# Tuning an antibody Fv against a glutaredoxin family protein

The target is a glutaredoxin family protein from an Acidobacteriota bacterium: MVMTITIYSRPGCHLCDEMKAVVTRTLERAGGDVRVEEVDISTDRDLEARYGLEIPVLLVSGRKVAKYRISEQELLRVIDQPQ

The starting Fv, with heavy (HC) and light (LC) chains each numbered sequentially: VH: DVQLQESGPSLVKPSQTLSLTCSVTGDSITNYMLSWIRKFPGNRLEYMGYVYSDGSPEYNPSLKSRISITRDTSKNQYYLDLNSVTTEDTATYYCANGAFDYWGQGTLVTVSA VL: DIVLTQSPATLSVTPGNSVSLSCRASQSVDDDLHWYQQKSHESPRLLIKAVSLLMSGIPSRFSGSGSGTDFTLSINSVETEDFGMYFCQQTGSTPLTFGGGTKLEIK

In silico complex, binder last:
């Protein structure tokens, strides 16, 4: 099964840029087949209503694992614990 | 960089409608959430409402019967209308983005006969 | 509505000393608690997001802690530029609410 990392974000979000960088660096260390999906919530009213005040939101295979920020160490731990 | 600027009258009479404009530069408001916040004398802050990226509003229930928040994407502006004001609506009015990391400078509105 | 109670209302401190400002929520706001600084004639400035996430450009002498209903903003070795109002805000429940503020002033 291919693991999917989803990042809910919007344009102009500095914390979102920081989280994307953490994901990129962590995946370079982890190695393996992981799909990364970035979703702009400003184009979806329901997502914006649900997540607009807590972006970025990080999901791993559909499970919300963090909002605002995550460390590389914590993300690596999450990726290494398959569900 | 995104900048926000409030404008409107500094004096409004009781029972009238308070109308303010938030002008946005540095980005298109079609991708933007915006809030109105006011600060009363005595330093109490009150969230008034949001406008979502699709233009739909969500209001503080305490103001719902009197408040309207709208926008004009061609002018890159948001508008606040507060009906039937009293002296208790005297405050400094701010607009801020959805993350609350960009705020306008604020505009003082006094409600007085 | 979730009420945020900040204490003390005024805190007098000599520069160089450390202080802690309290914010207590009337019900749990999880980690959706944020801190703002507002100096005279300025707009509010976001210092800390989600309890403890220090915003870019904010000095490391600022820190936040707490969870659920009890939250603390700490300033280690207060500097003269730190005097002003401090507000907590919750975004865990609508309507969004702010605390009543703590005024930090020179002793």
């Amino acid at each position: 099964m291919v693991m999917t990392i989803t990042i809910y974000s919007r344009p102009g979000c500095h914390l979102c840029d920081e989280m994307k960088a953490v994901v990129t660096r962590t995946l370079e260390r982890a190695g393996g087949d992981v799909r990364v999906e970035e979703v702009d919530i400003s184009t979806d009213r329901d997502l914006e209503a649900r997540y607009g005040l807590e972006i970025p939101v990080l999901l791993v295979s559909g499970r919300k694992v963090a909002k605002y920020r995550i460390s590389e160490q914590e993300l690596l731990r999450v990726i290494d614990q398959p569900q | 960089d995104v900048q926000l600027q409030e404008s409107g009258p500094s004096l409004v009479k009781p029972s009238q409608t308070l109308s303010l404009t938030c002008s946005v530069t540095g980005d298109s408001i079609t991708n933007y959430m915006l809030s109105w916040i006011r600060k009363f004398p005595g330093n109490r802050l009150e969230y008034m409402g949001y406008v979502y990226s699709d233009g739909s509003p969500e209001y503080n229930p305490s103001l719902k019967s009197r408040i309207s928040i709208t926008r004009d994407t061609s002018k890159n502006q948001y508008y606040l209308d507060l009906n039937s004001v009293t002296t208790e609506d005297t405050a400094t009015y701010y607009c801020a983005n959805g993350a609350f990391d960009y705020w306008g400078q604020g505009t003082l509105v006094t409600v007085s006969a | 509505d979730i009420v945020l109670t900040q204490s003390p209302a005024t805190l007098s401190v000599t520069p160089g000393n450390s202080v802690s400002l309290s914010c207590r929520a009337s019900q749990s706001v999880d980690d959706d608690l944020h801190w703002y600084q507002q100096k005279s004639h300025e707009s509010p400035r976001l210092l800390i997001k989600a309890v403890s996430l220090l915003m870019s450009g904010i000095p490391s002498r600022f820190s936040g802690s707490g969870s659920g209903t009890d939250f603390t903003l700490s300033i280690n070795s207060v500097e003269t530029e730190d005097f002003g109002m401090y507000f907590c805000q919750q975004t865990g429940s609508t309507p969004l609410t702010f605390g009543g503020g703590t005024k930090l002033e020179i002793k």

All structures and outcomes here are a model's predictions, unverified by experiment.

## HC Asn31 to Thr, LC Lys49 to Leu

With the starting design as the baseline, this pair raises predicted affinity. In CDR-H1, Thr31 keeps the backbone hydrogen bond to target Arg10, and its branched side chain adds packing against target Pro11. In the LC framework, Leu49 gives up target Leu15 but still rests on target Tyr68, a ring that plausibly suits an uncharged neighbour. Either substitution could be responsible, and both enter the reference, our best design so far.

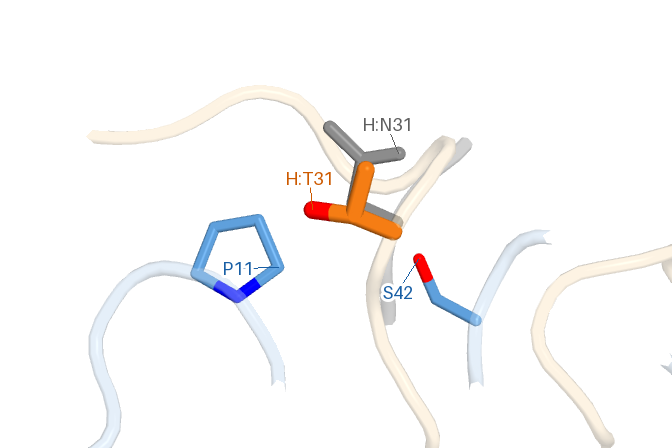
HC Asn31 to Thr near target Pro11 and Ser42, with the old side chain gray, the new one orange and target residues blue. Here and below, any dashes link polar atoms that lie close in one sampled model; only those that persist from model to model count as bonds in the text.

## HC Asp54 to Met, LC Ala50 to Arg

In our computational screen, this mutant is predicted to bind far more weakly, and the model cannot place it reliably. HC Asp54 in CDR-H2 had formed a salt bridge with target Arg45, which methionine cannot do. LC Ala50 in CDR-L2 had fitted against target Tyr68, where arginine may be too bulky and would bring positive charge near target Lys67. The reference stands.

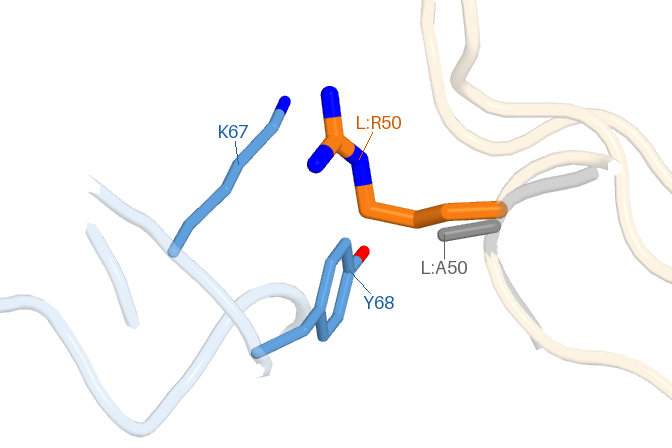
LC Ala50 to Arg beside target Lys67 and Tyr68, laid onto the earlier design's pose.

## HC Phe100 to Leu, LC Leu49 to Lys, LC Leu53 to Tyr

Carrying these substitutions, the binder is expected to bind worse than the reference. Position 100 in CDR-H3 loses its faint contact with target Leu53. The restored LC Lys49 still meets target Tyr68, while LC Tyr53 keeps target Arg69 but lets go of Tyr68. LC His34 picks up that ring, apparently without making up the difference, and we keep none of the three.

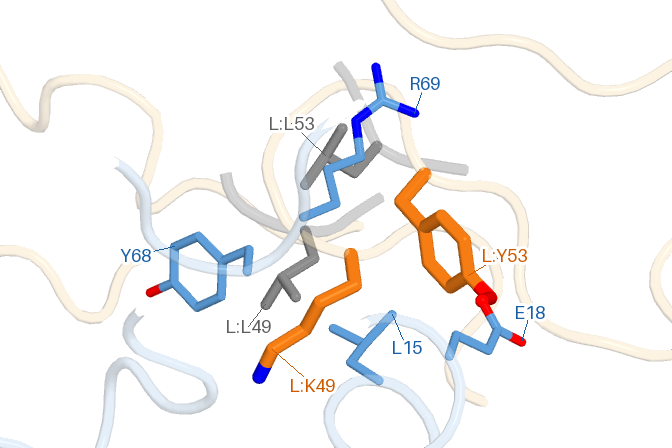
LC Leu53 to Tyr and LC Leu49 to Lys, with target Leu15, Glu18, Tyr68 and Arg69.

## HC Tyr52 to His, HC Ser53 to Val, HC Ser56 to Ala

Predicted affinity after these CDR-H2 substitutions stands far below that of the reference, with no dependable binding geometry. HC Tyr52 had lain across target Arg45, Glu48 and Ala49. HC Ser53 had hydrogen-bonded to target Arg10 and Glu48, and HC Ser56 to Arg45. Shrinking the ring and removing both serine hydroxyls probably leaves this charged patch short of partners. The mutant is dropped.

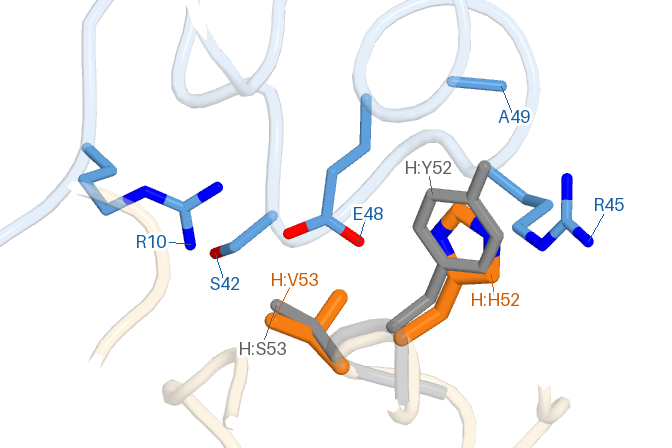
HC Ser53 to Val and HC Tyr52 to His, laid onto the earlier pose near target Arg10, Ser42, Arg45, Glu48 and Ala49.

## HC Tyr32 to Asn, LC Leu54 to Gln

As a variant of the reference, this mutant is a stronger predicted binder. HC Asn32 only grazes target Arg10, as the tyrosine did, and LC Gln54 retains the backbone hydrogen bond to target Arg69. The contacts do not explain the gain, but both substitutions carry forward.

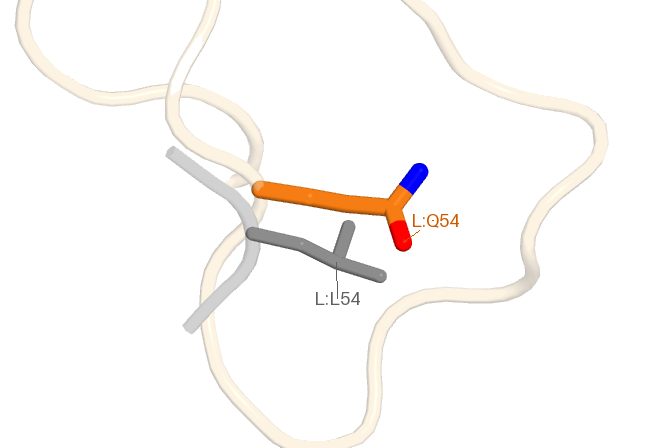
LC Leu54 to Gln, with no target residue close enough to be drawn.

## HC Ser53 to Gly, HC Asp54 to Asn

Against the updated reference, this pair sharply lowers predicted affinity and leaves the docking uncertain. Glycine lacks the hydroxyl that HC Ser53 offered target Glu48, and it may loosen the loop. Asparagine keeps the shape of HC Asp54 but not the charge that paired with target Arg45. Neither is retained.

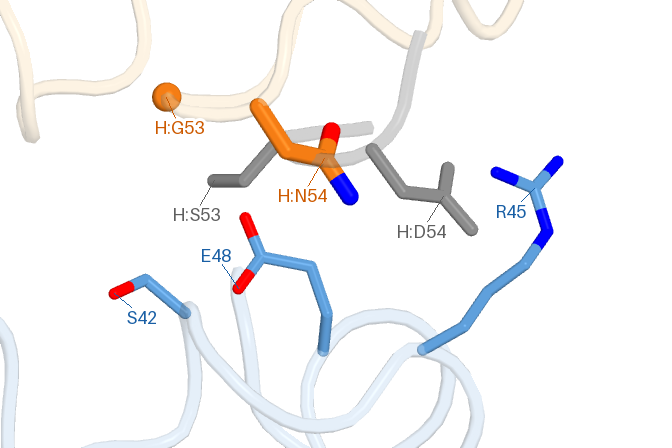
HC Ser53 to Gly and HC Asp54 to Asn, with target Ser42, Arg45 and Glu48.

## HC Asn32 to Gln, HC Glu58 to Leu, HC Ala99 to Gln

The screen predicts that this trio strengthens binding. HC Gln32, one carbon longer than asparagine, hydrogen-bonds to the backbone of target Pro11. In CDR-H3, Gln99 reaches the backbone of target Ile55, where alanine made no lasting contact. HC Met33 also gains packing on target Arg10, while position 58 stays off the target. Flexible amides finding exposed backbone are a likely explanation, though no substitution is tested alone. All three join the reference.

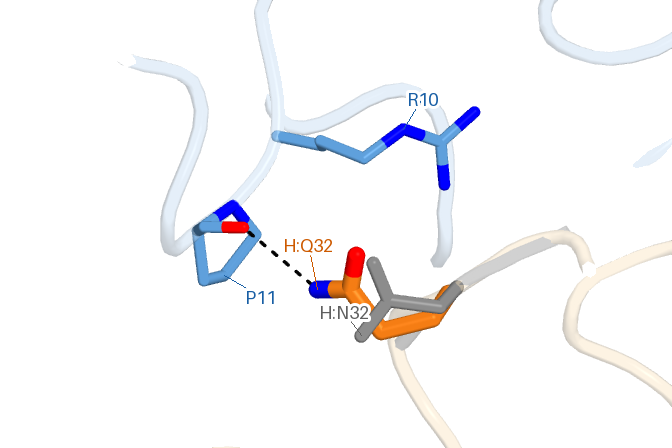
HC Asn32 to Gln beside target Arg10 and Pro11.

## HC Tyr50 to Arg, HC Tyr52 to Arg, LC Leu53 to Ile

With these substitutions, the modelled binder binds worse than the reference. HC Arg50 still touches target Leu53, but HC Arg52 merely brushes target Glu48, abandoning the broad contact of the ring. Positive charge may also sit poorly near target Arg45. LC Ile53 holds target Arg69 but loses Tyr68, and the hydrogen bonds from HC Ser56 and Gln99 disappear. We set the mutant aside.

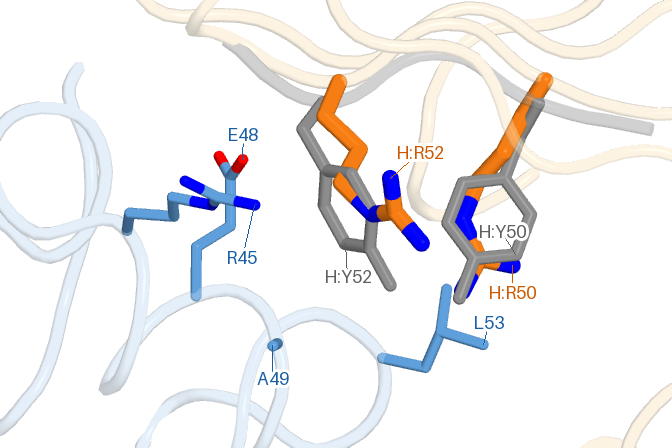
HC Tyr52 to Arg and HC Tyr50 to Arg, with target Arg45, Glu48, Ala49 and Leu53.

## LC Asp30 to Met, LC Leu49 to Gly

Computed affinity for this mutant falls below that of the reference. LC Asp30 in CDR-L1 had only skimmed target Lys67, and methionine makes no stable contact. LC Gly49 has no side chain to cover target Tyr68, which looks like the greater loss. A new hydrogen bond from HC Asp1 to target His14 does not rescue the design, so the reference is unchanged.

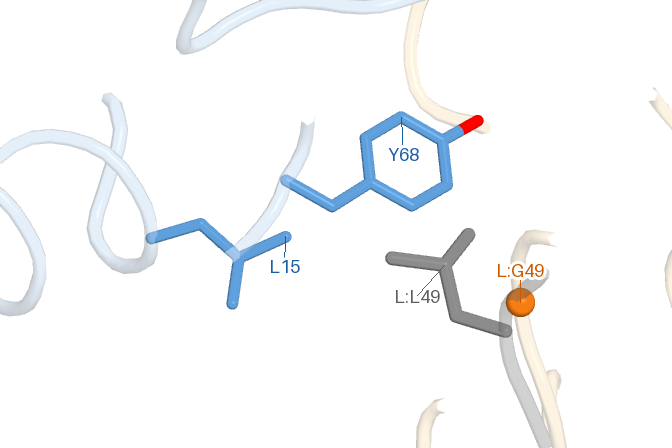
LC Leu49 to Gly near target Leu15 and Tyr68.

## HC Asp54 to Tyr, LC Leu49 to Val, LC Leu96 to Asn

This variant is a much weaker predicted binder. HC Tyr54 trades the salt bridge for packing on target Arg45 and Glu48, and may crowd its neighbours: HC Tyr52 and Ser56 lose Arg45, and HC Ser53 loses target Arg10. LC Val49 touches both target Leu15 and Tyr68. In CDR-L3, polar Asn96 hardly reaches target Leu53, which leucine had packed against. Nothing carries forward.

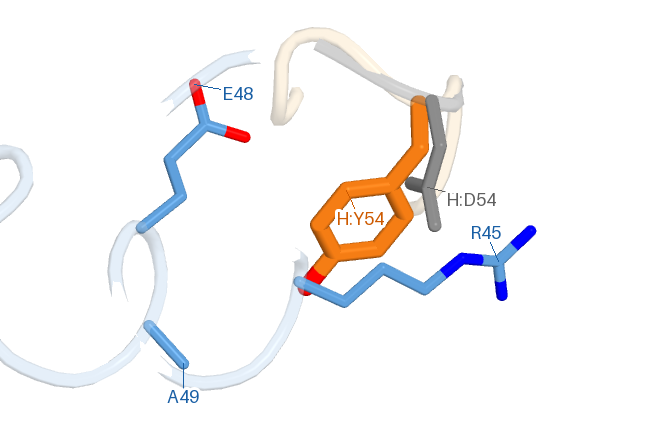
HC Asp54 to Tyr, with target Arg45, Glu48 and Ala49.

## HC Gln99 to Tyr, LC Leu96 to Tyr

Relative to the reference, these two tyrosines lower predicted affinity. HC Tyr99 spreads over target Cys13, Leu15, Leu53 and Ile55 but forfeits the hydrogen bond to the Ile55 backbone. LC Tyr96 keeps contact with target Leu53, while HC Tyr50 loses it. The extra bulk seems not to repay what it displaces, so glutamine and leucine stay.

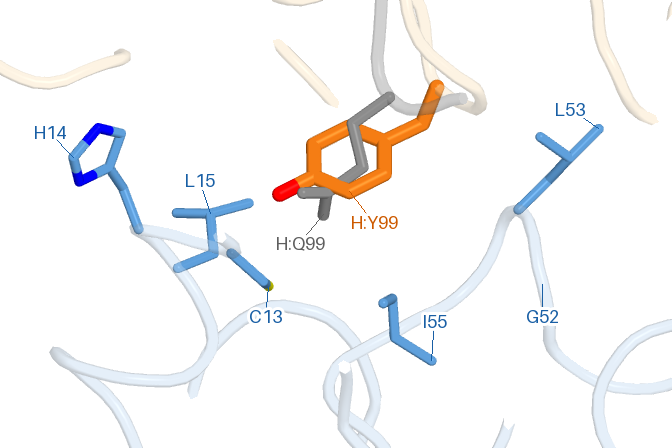
HC Gln99 to Tyr among target Cys13, His14, Leu15, Gly52, Leu53 and Ile55.

## HC Gln32 to Asn, HC Ser53 to Tyr

This pair is predicted to weaken binding greatly, and no convincing complex emerges. HC Gln32 had reached the backbone of target Pro11, but an earlier reference managed with asparagine there. Suspicion therefore falls mainly on HC Tyr53, probably too large for the serine's niche among target Arg10, Ser42 and Glu48. Both are discarded.

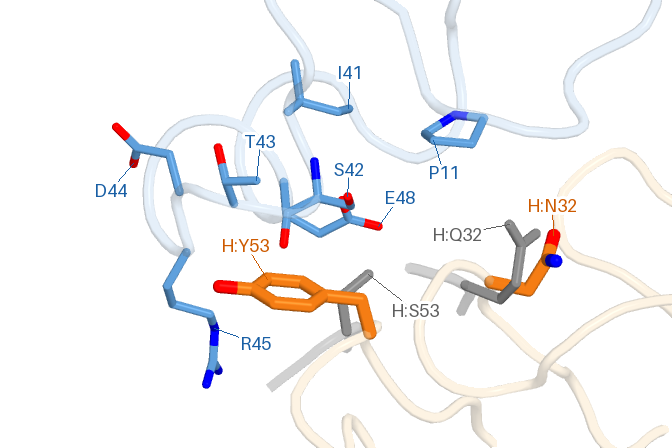
HC Ser53 to Tyr and HC Gln32 to Asn, with target Pro11 and the stretch from Ile41 to Arg45, plus Glu48.

## HC Asp54 to Leu, LC Asp31 to Leu

Carrying both leucines, the binder is expected to bind about as well as the reference. HC Leu54 replaces the salt bridge to target Arg45 with packing. LC Leu31 loses the salt bridge to target Lys67 and only lightly touches it and Tyr68. Meanwhile LC His34 gains target Tyr68, LC Leu49 gains target Leu15, and LC Gln54 loses its bond to target Arg69.

These salt bridges thus appear replaceable, so lost charge at HC position 54 is unlikely to explain the earlier large drops by itself. With no clear gain, the reference stays.

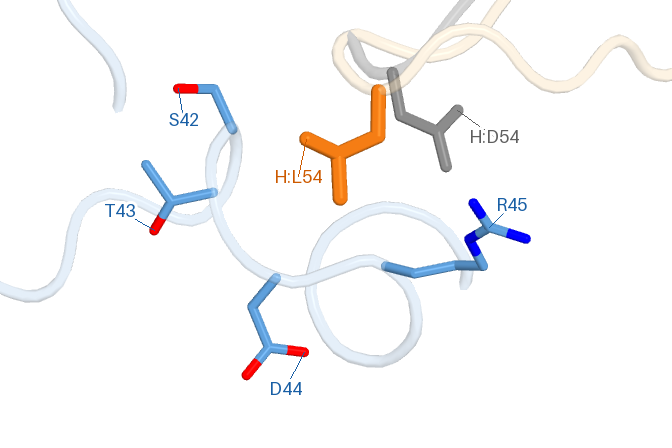
HC Asp54 to Leu beside target Ser42, Thr43, Asp44 and Arg45.

## HC Ser53 to Tyr, LC Thr91 to Asp

Predicted affinity after this pair stands far below that of the reference, and the Fv docks differently. HC Tyr53 leaves the Glu48 patch for target Leu15. LC Thr91 had brushed target Leu53 and Tyr68, whereas Asp91 forms a salt bridge with target Lys67 and a backbone hydrogen bond with target Lys64. These new contacts belong to an apparently poorer arrangement, and the mutant is dropped.

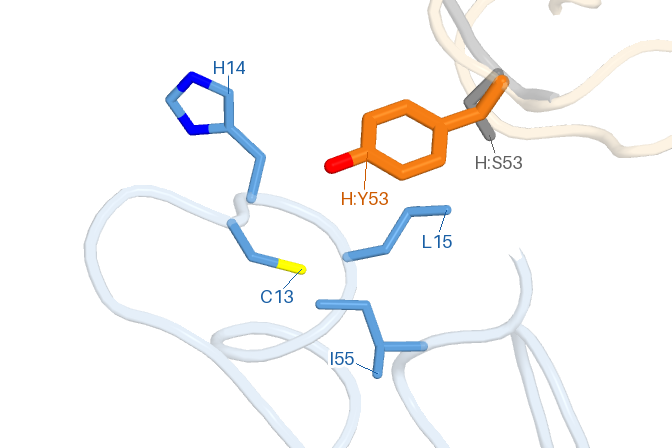
HC Ser53 to Tyr near target Cys13, His14, Leu15 and Ile55, with the earlier binder laid onto the mutant's pose.

## HC Thr31 to Glu, HC Met33 to Arg

This CDR-H1 variant is a far weaker binder in the model. HC Glu31 gains a salt bridge to target Arg10 but gives up the backbone hydrogen bond and its packing on Pro11. HC Met33 had nestled among target Arg10, Glu48, Gly52 and Leu53. Arginine there bonds to the Gly52 backbone but loses Leu53 and brings like charge close to Arg10. HC Gln32 and Ser53 also lose hydrogen bonds, suggesting a wider disturbance. Neither substitution is kept.

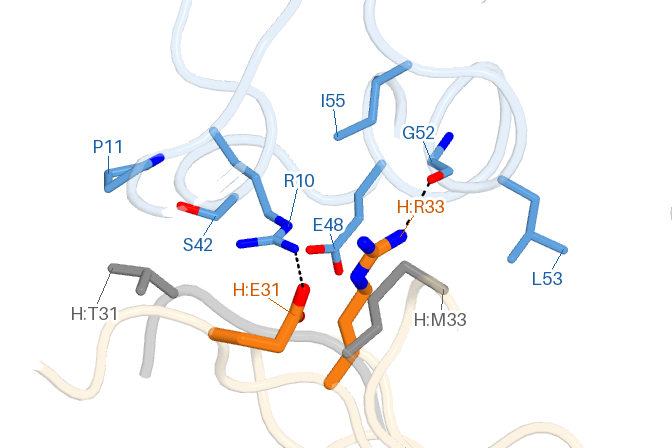
HC Met33 to Arg and HC Thr31 to Glu, with target Arg10, Pro11, Ser42, Glu48, Gly52, Leu53 and Ile55.

## What this target wants

The best design carries HC Thr31, Gln32, Leu58 and Gln99 with LC Leu49 and Gln54. Its interface is modelled with confidence, and it is predicted to bind far better than the start.

Its sequence is: VH: DVQLQESGPSLVKPSQTLSLTCSVTGDSITTQMLSWIRKFPGNRLEYMGYVYSDGSPLYNPSLKSRISITRDTSKNQYYLDLNSVTTEDTATYYCANGQFDYWGQGTLVTVSA VL: DIVLTQSPATLSVTPGNSVSLSCRASQSVDDDLHWYQQKSHESPRLLILAVSLQMSGIPSRFSGSGSGTDFTLSINSVETEDFGMYFCQQTGSTPLTFGGGTKLEIK

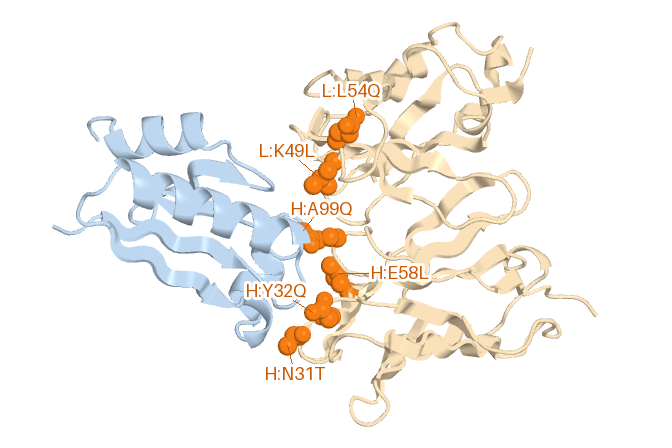
The final complex, with the target pale blue, the binder pale orange and side chains that differ from the start as orange spheres.

Since substitutions came in groups, individual preferences remain inferences. Around target Arg45 and Glu48, the predictions favor an aromatic HC Tyr52 and small hydroxyls at HC Ser53 and Ser56. Every mutant that replaces Ser53 fares far worse. HC position 54 appears to accept aspartate or leucine.

Near target Arg10 and Pro11, they favor uncharged residues: HC Thr31, Gln32 and a flexible Met33. HC Gln99 supplies an amide for the backbone of target Ile55. Nonpolar packing suits target Leu53, through HC Met33, HC Tyr50 and LC Leu96, and target Tyr68, through LC Leu49, Ala50 and Leu53. LC Asp31 and Asp32 complement target Lys67, though Asp31 seems dispensable.

The predictions argue against adding arginine near the target's basic residues, forcing rings into HC positions 53, 54 or 99, and stripping side chains away from target Tyr68.